A binder for this site on the DUF3850 domain-containing protein has to cover aromatic and aliphatic side chains spread over strands, loops and a helix, while also accommodating tyrosine hydroxyls and the charged groups of lysine, arginine and glutamate. The variants below explore this problem with a helical minibinder of 85 residues. All structures and binding effects described here are computed, and none has been measured in a laboratory.

Target sequence: MSTHKLKILPEYYQAAASGNKPFEIRKNDRDYKLGDKLELQEWDGVNYTGKEIHVYVTYILKGGLYGLDKAYCILGTRIIEVIKNEPSKITE

Starting binder sequence: ESLMSILRRLADLARRARTDPEAERRFIALFRRLRKSKYVKGFVRVARGQGDPDIEETPEEREESLISSAVIAAMLRLHRRGALQ

Predicted structure:
């Protein structure tokens, strides 16, 4: 098992965390394998927000099917954990 | 007819297909039509945009991509069963 850290934009983080997006489409540049963990880290274009969703890979569809470029793959996912940062409180 | 209208129809069928065999048959038929239409490149473009910040997308493309999530999930389920071959 390997762990892959990937950025995900906020609207797609919300879709994944709600269970409405049980897959990822990514460049096939990391030797993804079944059972690998993806740490999807919410990225707003400028900063990591502190929100993450951790999933494991349940299925791999290689590119070249359904019009998808061979450089890409589709990873079926299942949620392990949704990580929501709470605002930190600065105390003296 | 627009890509968005096709995606909305496919997404509705995809959600219903989980429990309705007729909706599943209609999803498969419409998905095959999409694959052979002038809209297939647009579908592939928005499918790749699925939240990867390295893929630029317009607000309209983002909306299409988010709607396509149900379509892609159904496509994967059917592919794994051999129903799209």
């Amino acid at each position: 098992m390997s762990t892959h850290k990937l950025k995900i934009l906020p609207e797609y983080y919300q879709a994944a965390a709600s269970g409405n997006k049980p897959f990822e489409i990514r460049k096939n540049d990391r030797d993804y394998k079944l059972g690998d963990k993806l740490e999807l880290q919410e990225w707003d274009g400028v900063n990591y927000t502190g929100k993450e969703i951790h999933v494991y890979v349940t299925y791999i569809l290689k590119g070249g099917l359904y019009g998808l470029d061979k450089a890409y793959c589709i990873l079926g996912t299942r949620i392990i954990e949704v990580i929501k940062n709470e605002p930190s409180k600065i105390t003296e | 007819e627009s890509l968005m209208s096709i995606l909305r129809r496919l997404a509705d069928l995809a959600r219903r297909a989980r429990t309705d065999p007729e909706a599943e048959r209609r999803f498969i038929a419409l998905f095959r039509r999409l694959r052979k239409s002038k809209y297939v490149k647009g579908f592939v473009r928005v499918a790749r945009g699925q939240g990867d910040p390295d893929i630029e997308e317009t607000p309209e493309e983002r909306e299409e991509s988010l709607i396509s999530s149900a379509v892609i999930a159904a496509m994967l389920r059917l592919h794994r069963r051999g129903a799209l071959q």

Each step makes one substitution in the template, meaning the highest-ranked binder so far, and is compared with it.

The first step, R35→I, replaces an arginine in binder helix 2 that rests against target Y66. Predicted binding is about the same, and the starting design remains the template. Isoleucine also meets Y66, suggesting that this contact needs no charge. Elsewhere, binder V44 reaches target L68, and a backbone hydrogen bond between binder Q50 and target K21 is lost.

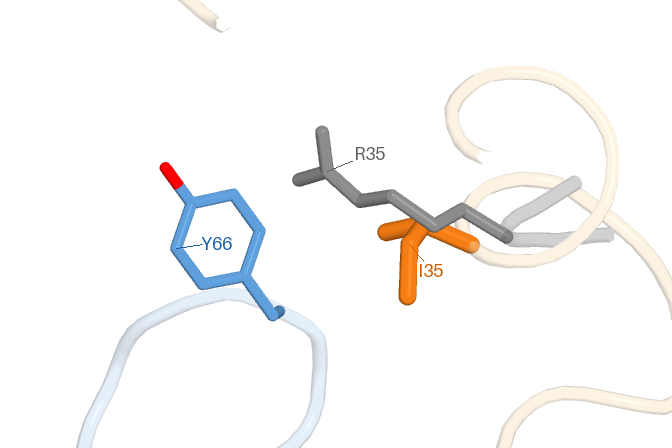
R35→I beside target Y66, with the old side chain in gray, the new one in orange and the target in blue. Each close-up shows one of several predicted models, with close polar atoms joined by dashes; a bond that most other predictions lack is treated as absent in the text.

G49→A adds a methyl group in helix 3, where the glycine only grazes target Y12. The ranking hardly moves, and glycine stays. Alanine finds no steady partner on the target, while binder Q50 loses its backbone hydrogen bond with target K21 and binder R62 stops packing against target E11.

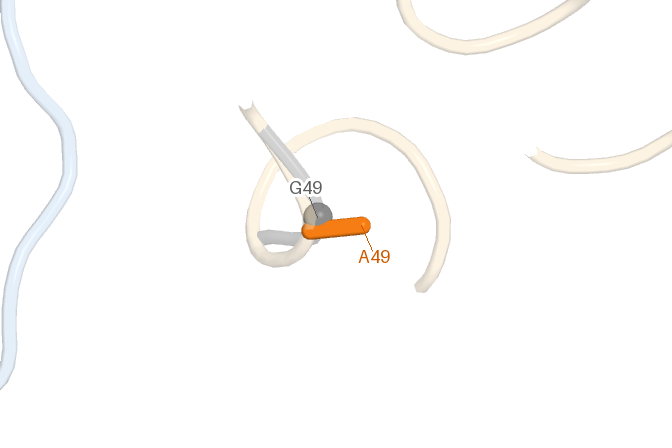
G49→A, with no target residue close enough to be drawn.

In the same helix, G51→A alters a glycine whose backbone hydrogen-bonds to the backbone of target L9. Computed binding is essentially unchanged, so the template stands. Alanine lies instead against target I25, R26 and Y72, and binder F43 and A47 join the interface as binder V44 and Q50 give up contacts. The gains and losses may roughly cancel.

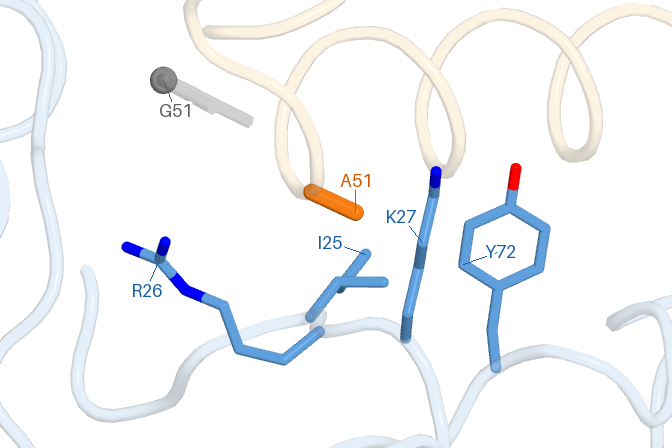
G51→A with target I25, R26, K27 and Y72, the old binder laid onto the new pose.

L66→A shortens a helix 4 leucine that sits against target E11 and Y12. The variant is predicted to bind worse and is set aside. Alanine scarcely reaches Y12, binder E57 loses its contacts with that tyrosine, and binder R62 no longer packs against E11. The bulk of leucine probably helps seat the binder on this target helix.

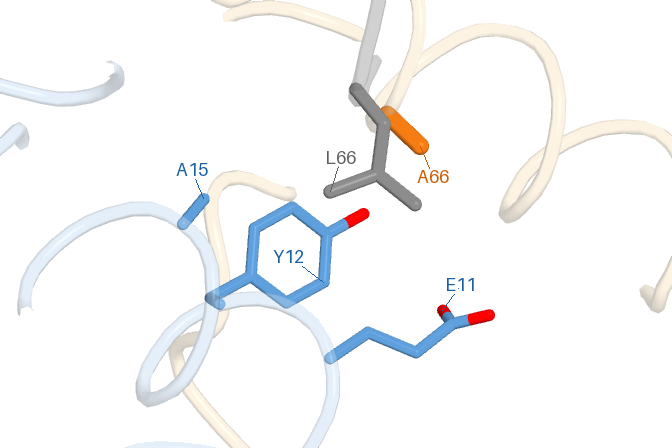
L66→A near target E11, Y12 and A15.

E57→L exchanges a loop glutamate that touches target Y12 and forms a hydrogen bond with it. Computed binding goes up, and this variant becomes the template. Leucine itself makes only marginal contact with Y12. However, binder R48 gains a hydrogen bond to target Y72, and binder Q50 meets Y12 and trades its backbone hydrogen bond with target K21 for another to the same lysine. Binder G51 loses its bond to target L9, and binder P53 leaves target K7. The benefit seems indirect, perhaps arising from a resettling of helix 3 and the loop.

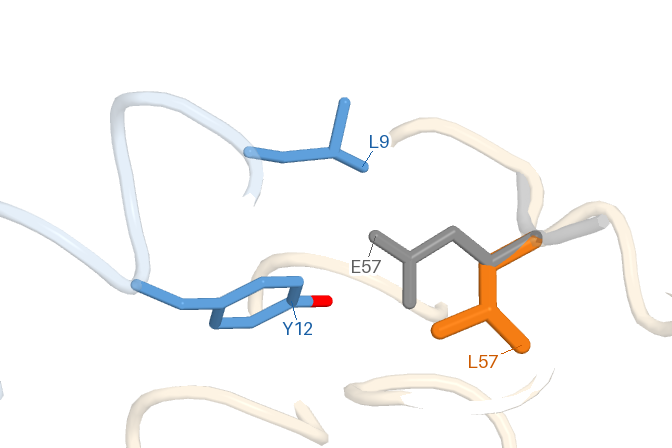
E57→L with target L9 and Y12.

I72→Q puts an amide in place of a helix 4 isoleucine that contacts target F23. Predicted binding is far weaker, and isoleucine is retained. Glutamine still touches F23, as binder A73 now does, but binder L76 loses that ring and binder D52 parts from target Y72. A likely cost is removing water from a polar group on a surface that offers it no hydrogen bond in return.

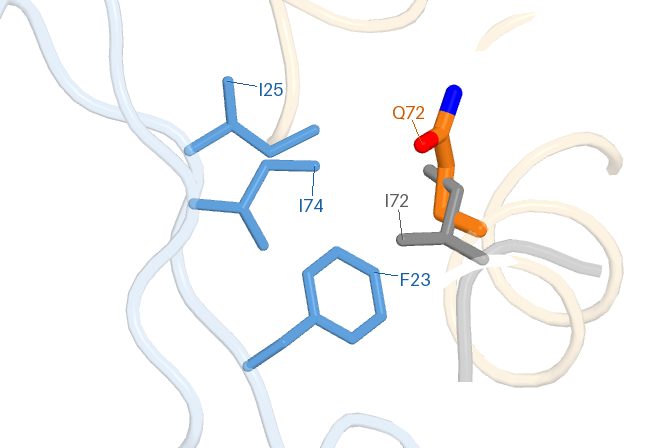
I72→Q facing target F23, I25 and I74.

Q50→L changes a helix 3 glutamine that lies against target Y12 and K21 and hydrogen-bonds to the latter. The variant ranks level with the template and is not adopted. Leucine keeps both packing partners and adds target F23, while several contacts shift elsewhere. Extra nonpolar contact may compensate for the missing hydrogen bond.

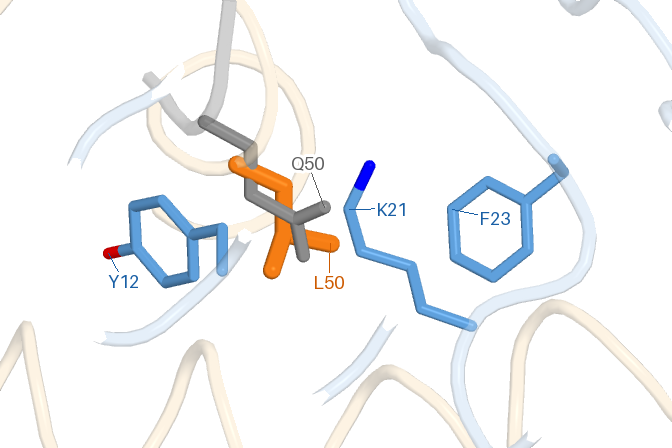
Q50→L among target Y12, K21 and F23.

With A47→T, a helix 3 alanine at the fringe of target I25 gains a methyl and a hydroxyl. This design ranks lower and is dropped. Threonine engages I25 no more than alanine does, and the hydrogen bond from binder Q50 to target K21 disappears. The contacts explain little, although threonine's lower preference for helices could contribute.

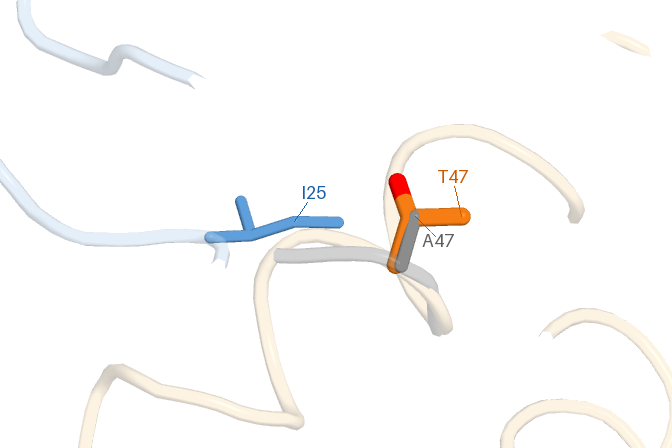
A47→T next to target I25.

I72→W returns to the isoleucine on target F23, this time with a large aromatic ring. Computed binding goes down, leaving the template as it is. Tryptophan spans target F23, I25 and I74, but binder Q50 loses its hydrogen bond to target K21, binder D52 its contact with target Y72, and binder D54 its salt bridge with target K27. Together with the glutamine result, this suggests that the position suits a nonpolar side chain of moderate size.

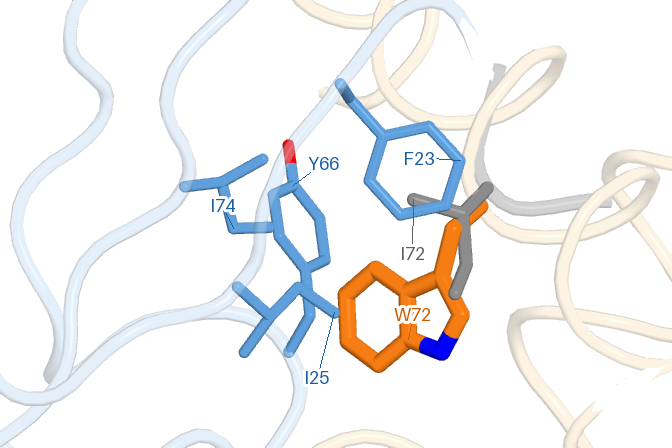
I72→W with target F23, I25, Y66 and I74.

R35→I is next made in the template carrying L57, where the arginine still leans on target Y66. Here the variant is predicted to bind better, and I35 is carried forward. Isoleucine keeps the Y66 contact and binder M75 reaches target L61, while binder D52 and D54 let go of target Y72 and K27, respectively. A compact hydrocarbon plausibly suits the tyrosine ring, but the neutral first step implies that any advantage depends on the rest of the binder.

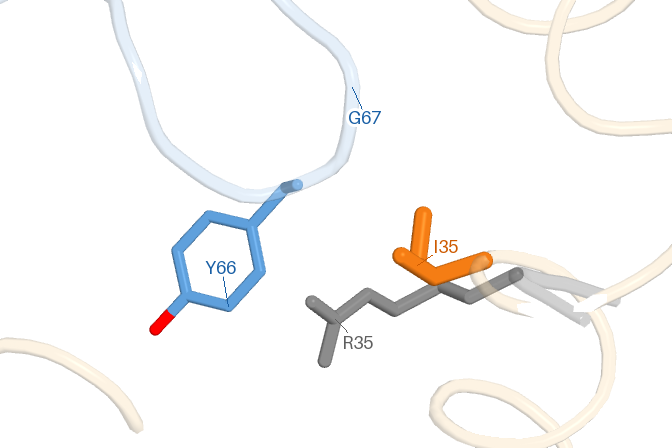
R35→I near target Y66 and G67.

Near the binder's C terminus, L84→H replaces a loop leucine that also touches target Y66. The design ranks far lower, so leucine stays. Histidine makes no lasting contact, binder H79 loses both its hydrogen bond to target Y59 and its packing against Y66, and binder M75 leaves target L61. The leucine appears to hold the end of helix 4 against the target in a way the more polar histidine cannot.

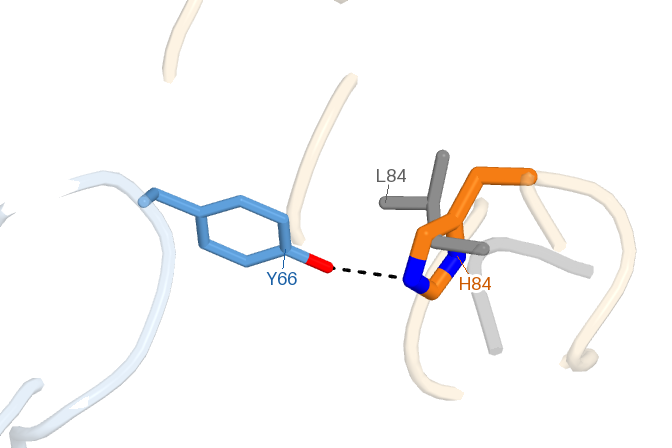
L84→H beside target Y66.

L66→I swaps the leucine on target E11 and Y12 for its isomer. Predicted binding holds steady, and the template keeps leucine. Isoleucine preserves both contacts, though binder M75 loses target L61. Set against the alanine variant, this suggests that nonpolar bulk matters more here than the position of the branch.

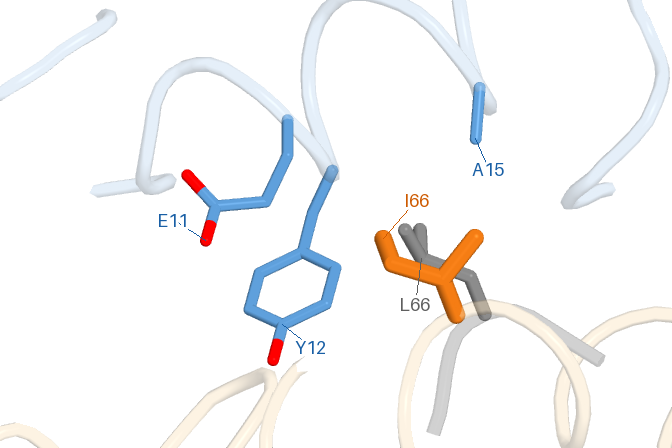
L66→I with target E11, Y12 and A15.

V40→T introduces a hydroxyl at a helix 3 valine that brushes target Y66 and G67. There is no appreciable change in computed binding, and valine remains. Threonine has only a faint contact with G67, and the other interactions are undisturbed. The position is probably peripheral enough to accept either of these similarly shaped residues.

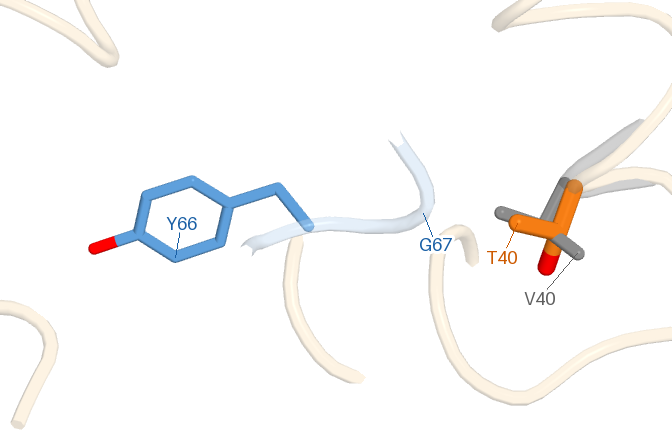
V40→T near target Y66 and G67.

R48→W replaces a helix 3 arginine that lies along target L68 and Y72 and hydrogen-bonds to the tyrosine. Weaker binding is predicted, and the substitution is not kept. Tryptophan contacts target I25 and L68 but not Y72, and binder V44 loses its own contact with L68. Arginine's flexible stem and polar tip seem to fit this mixed surface better than a rigid ring.

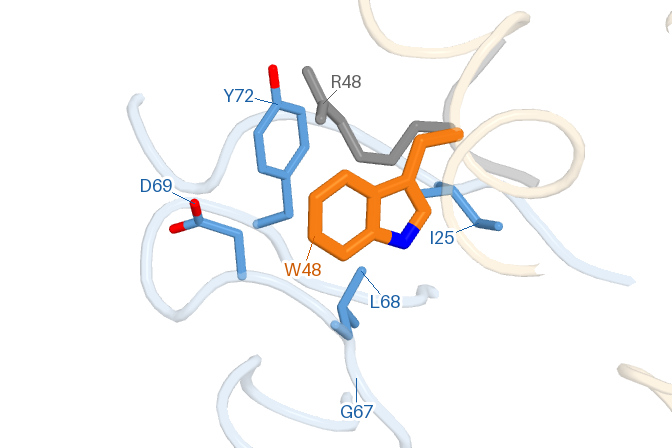
R48→W with target I25, G67, L68, D69 and Y72.

L76→F enlarges a helix 4 leucine that sits among target F23, Y59, L61 and I74. Computed binding falls sharply, and the template is unchanged. Phenylalanine keeps the last three partners and reaches target G76, but loses F23. Along the helix, binder S69, A73 and M75 separate from target F23, P22 and L61, respectively, while binder I72 and A73 find new partners. The ring is probably too large to fit without shifting the helix.

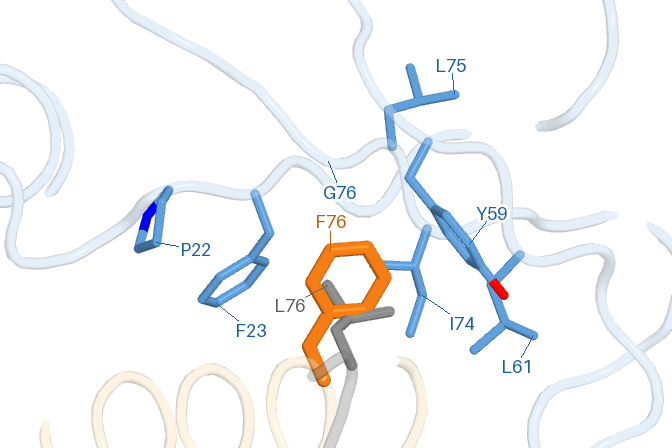
L76→F amid target P22, F23, Y59, L61, I74, L75 and G76.

F31→D places a carboxylate in helix 2, where phenylalanine meets the ring of target Y66. This variant is predicted to bind much worse and is discarded. Aspartate hardly reaches the tyrosine, binder Q50 loses its hydrogen bond to target K21, and binder M75 loses target L61. Both the missing ring and the new charge beside a nonpolar cluster could be responsible.

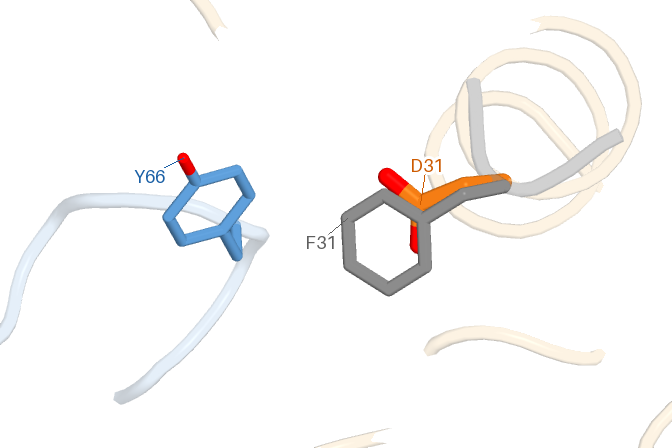
F31→D next to target Y66.

G49→A is repeated in the template containing I35 and L57, where the glycine again just skims target Y12. Predicted binding is stronger, making this the new template. Alanine remains at the margin of Y12, and binder P53 gains contact with target L9. Alanine may steady helix 3, but since it is neutral in the starting design, any such benefit seems to depend on the other substitutions.

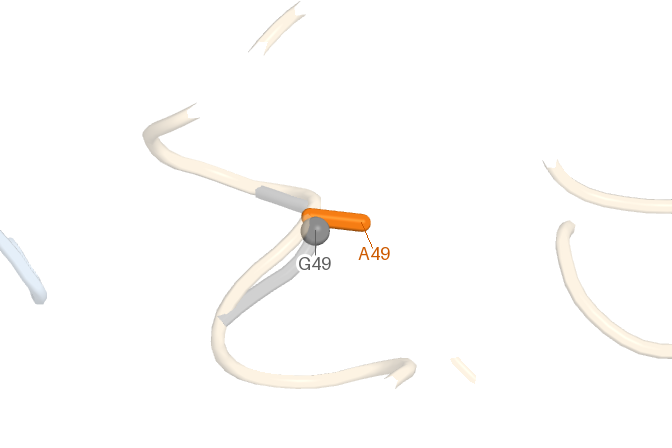
G49→A, shown without target residues because none lies near enough.

P53→E replaces the loop proline that rests on target L9 and W43. The two designs rank about equally, and proline is retained. Glutamate keeps both contacts and adds a salt bridge with target K7. The cost of partly dehydrating the charges, or of loosening the loop, may offset that attraction.

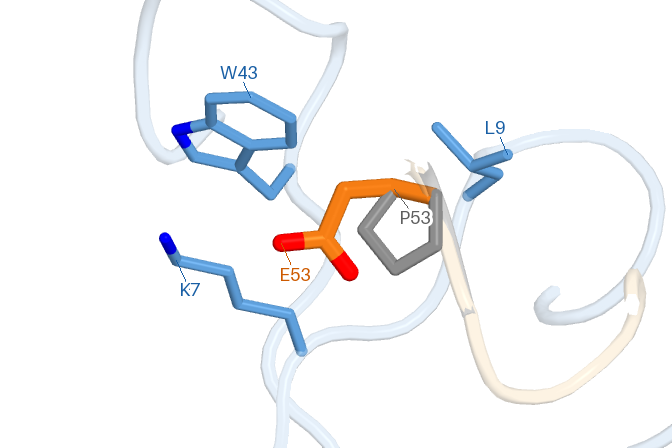
P53→E with target K7, L9 and W43.

The best design overall carries R35→I/G49→A/E57→L. It ranks far higher than the starting binder, and its interface is predicted with confidence.

Final binder sequence: ESLMSILRRLADLARRARTDPEAERRFIALFRRLIKSKYVKGFVRVARAQGDPDIELTPEEREESLISSAVIAAMLRLHRRGALQ

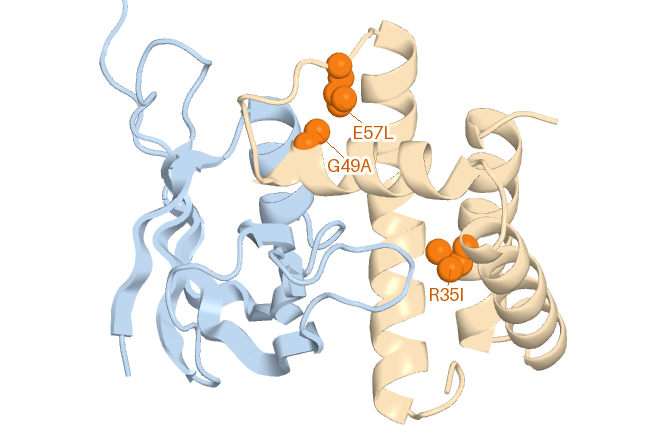
The final complex, with the target in pale blue, the binder in pale orange and the side chains that differ from the start as orange spheres.

The predictions favor a binder that fits nonpolar side chains closely to two parts of this target. On the strand surface around target F23, binder positions 72 and 76 do best with medium-sized aliphatic residues, isoleucine and leucine. Around target Y66, the preferred set is binder F31, I35 and L84, with binder H79 hydrogen-bonding to target Y59 and Y66 in the final model. Beyond these patches, the predictions favor leucine or isoleucine at binder position 66 against target E11 and Y12, and arginine at binder position 48 for target Y72. Binder position 50 accepts glutamine or leucine. Leucine at 57 and, in the later template, alanine at 49 improve predicted binding with little direct contact.

The changes to avoid are polar or charged replacements at binder positions 31, 72 and 84, large rings at 48, 72 and 76, threonine at 47, and truncation at 66. In these models, a side chain that merely touches more of the target or adds a salt bridge does not necessarily improve predicted binding.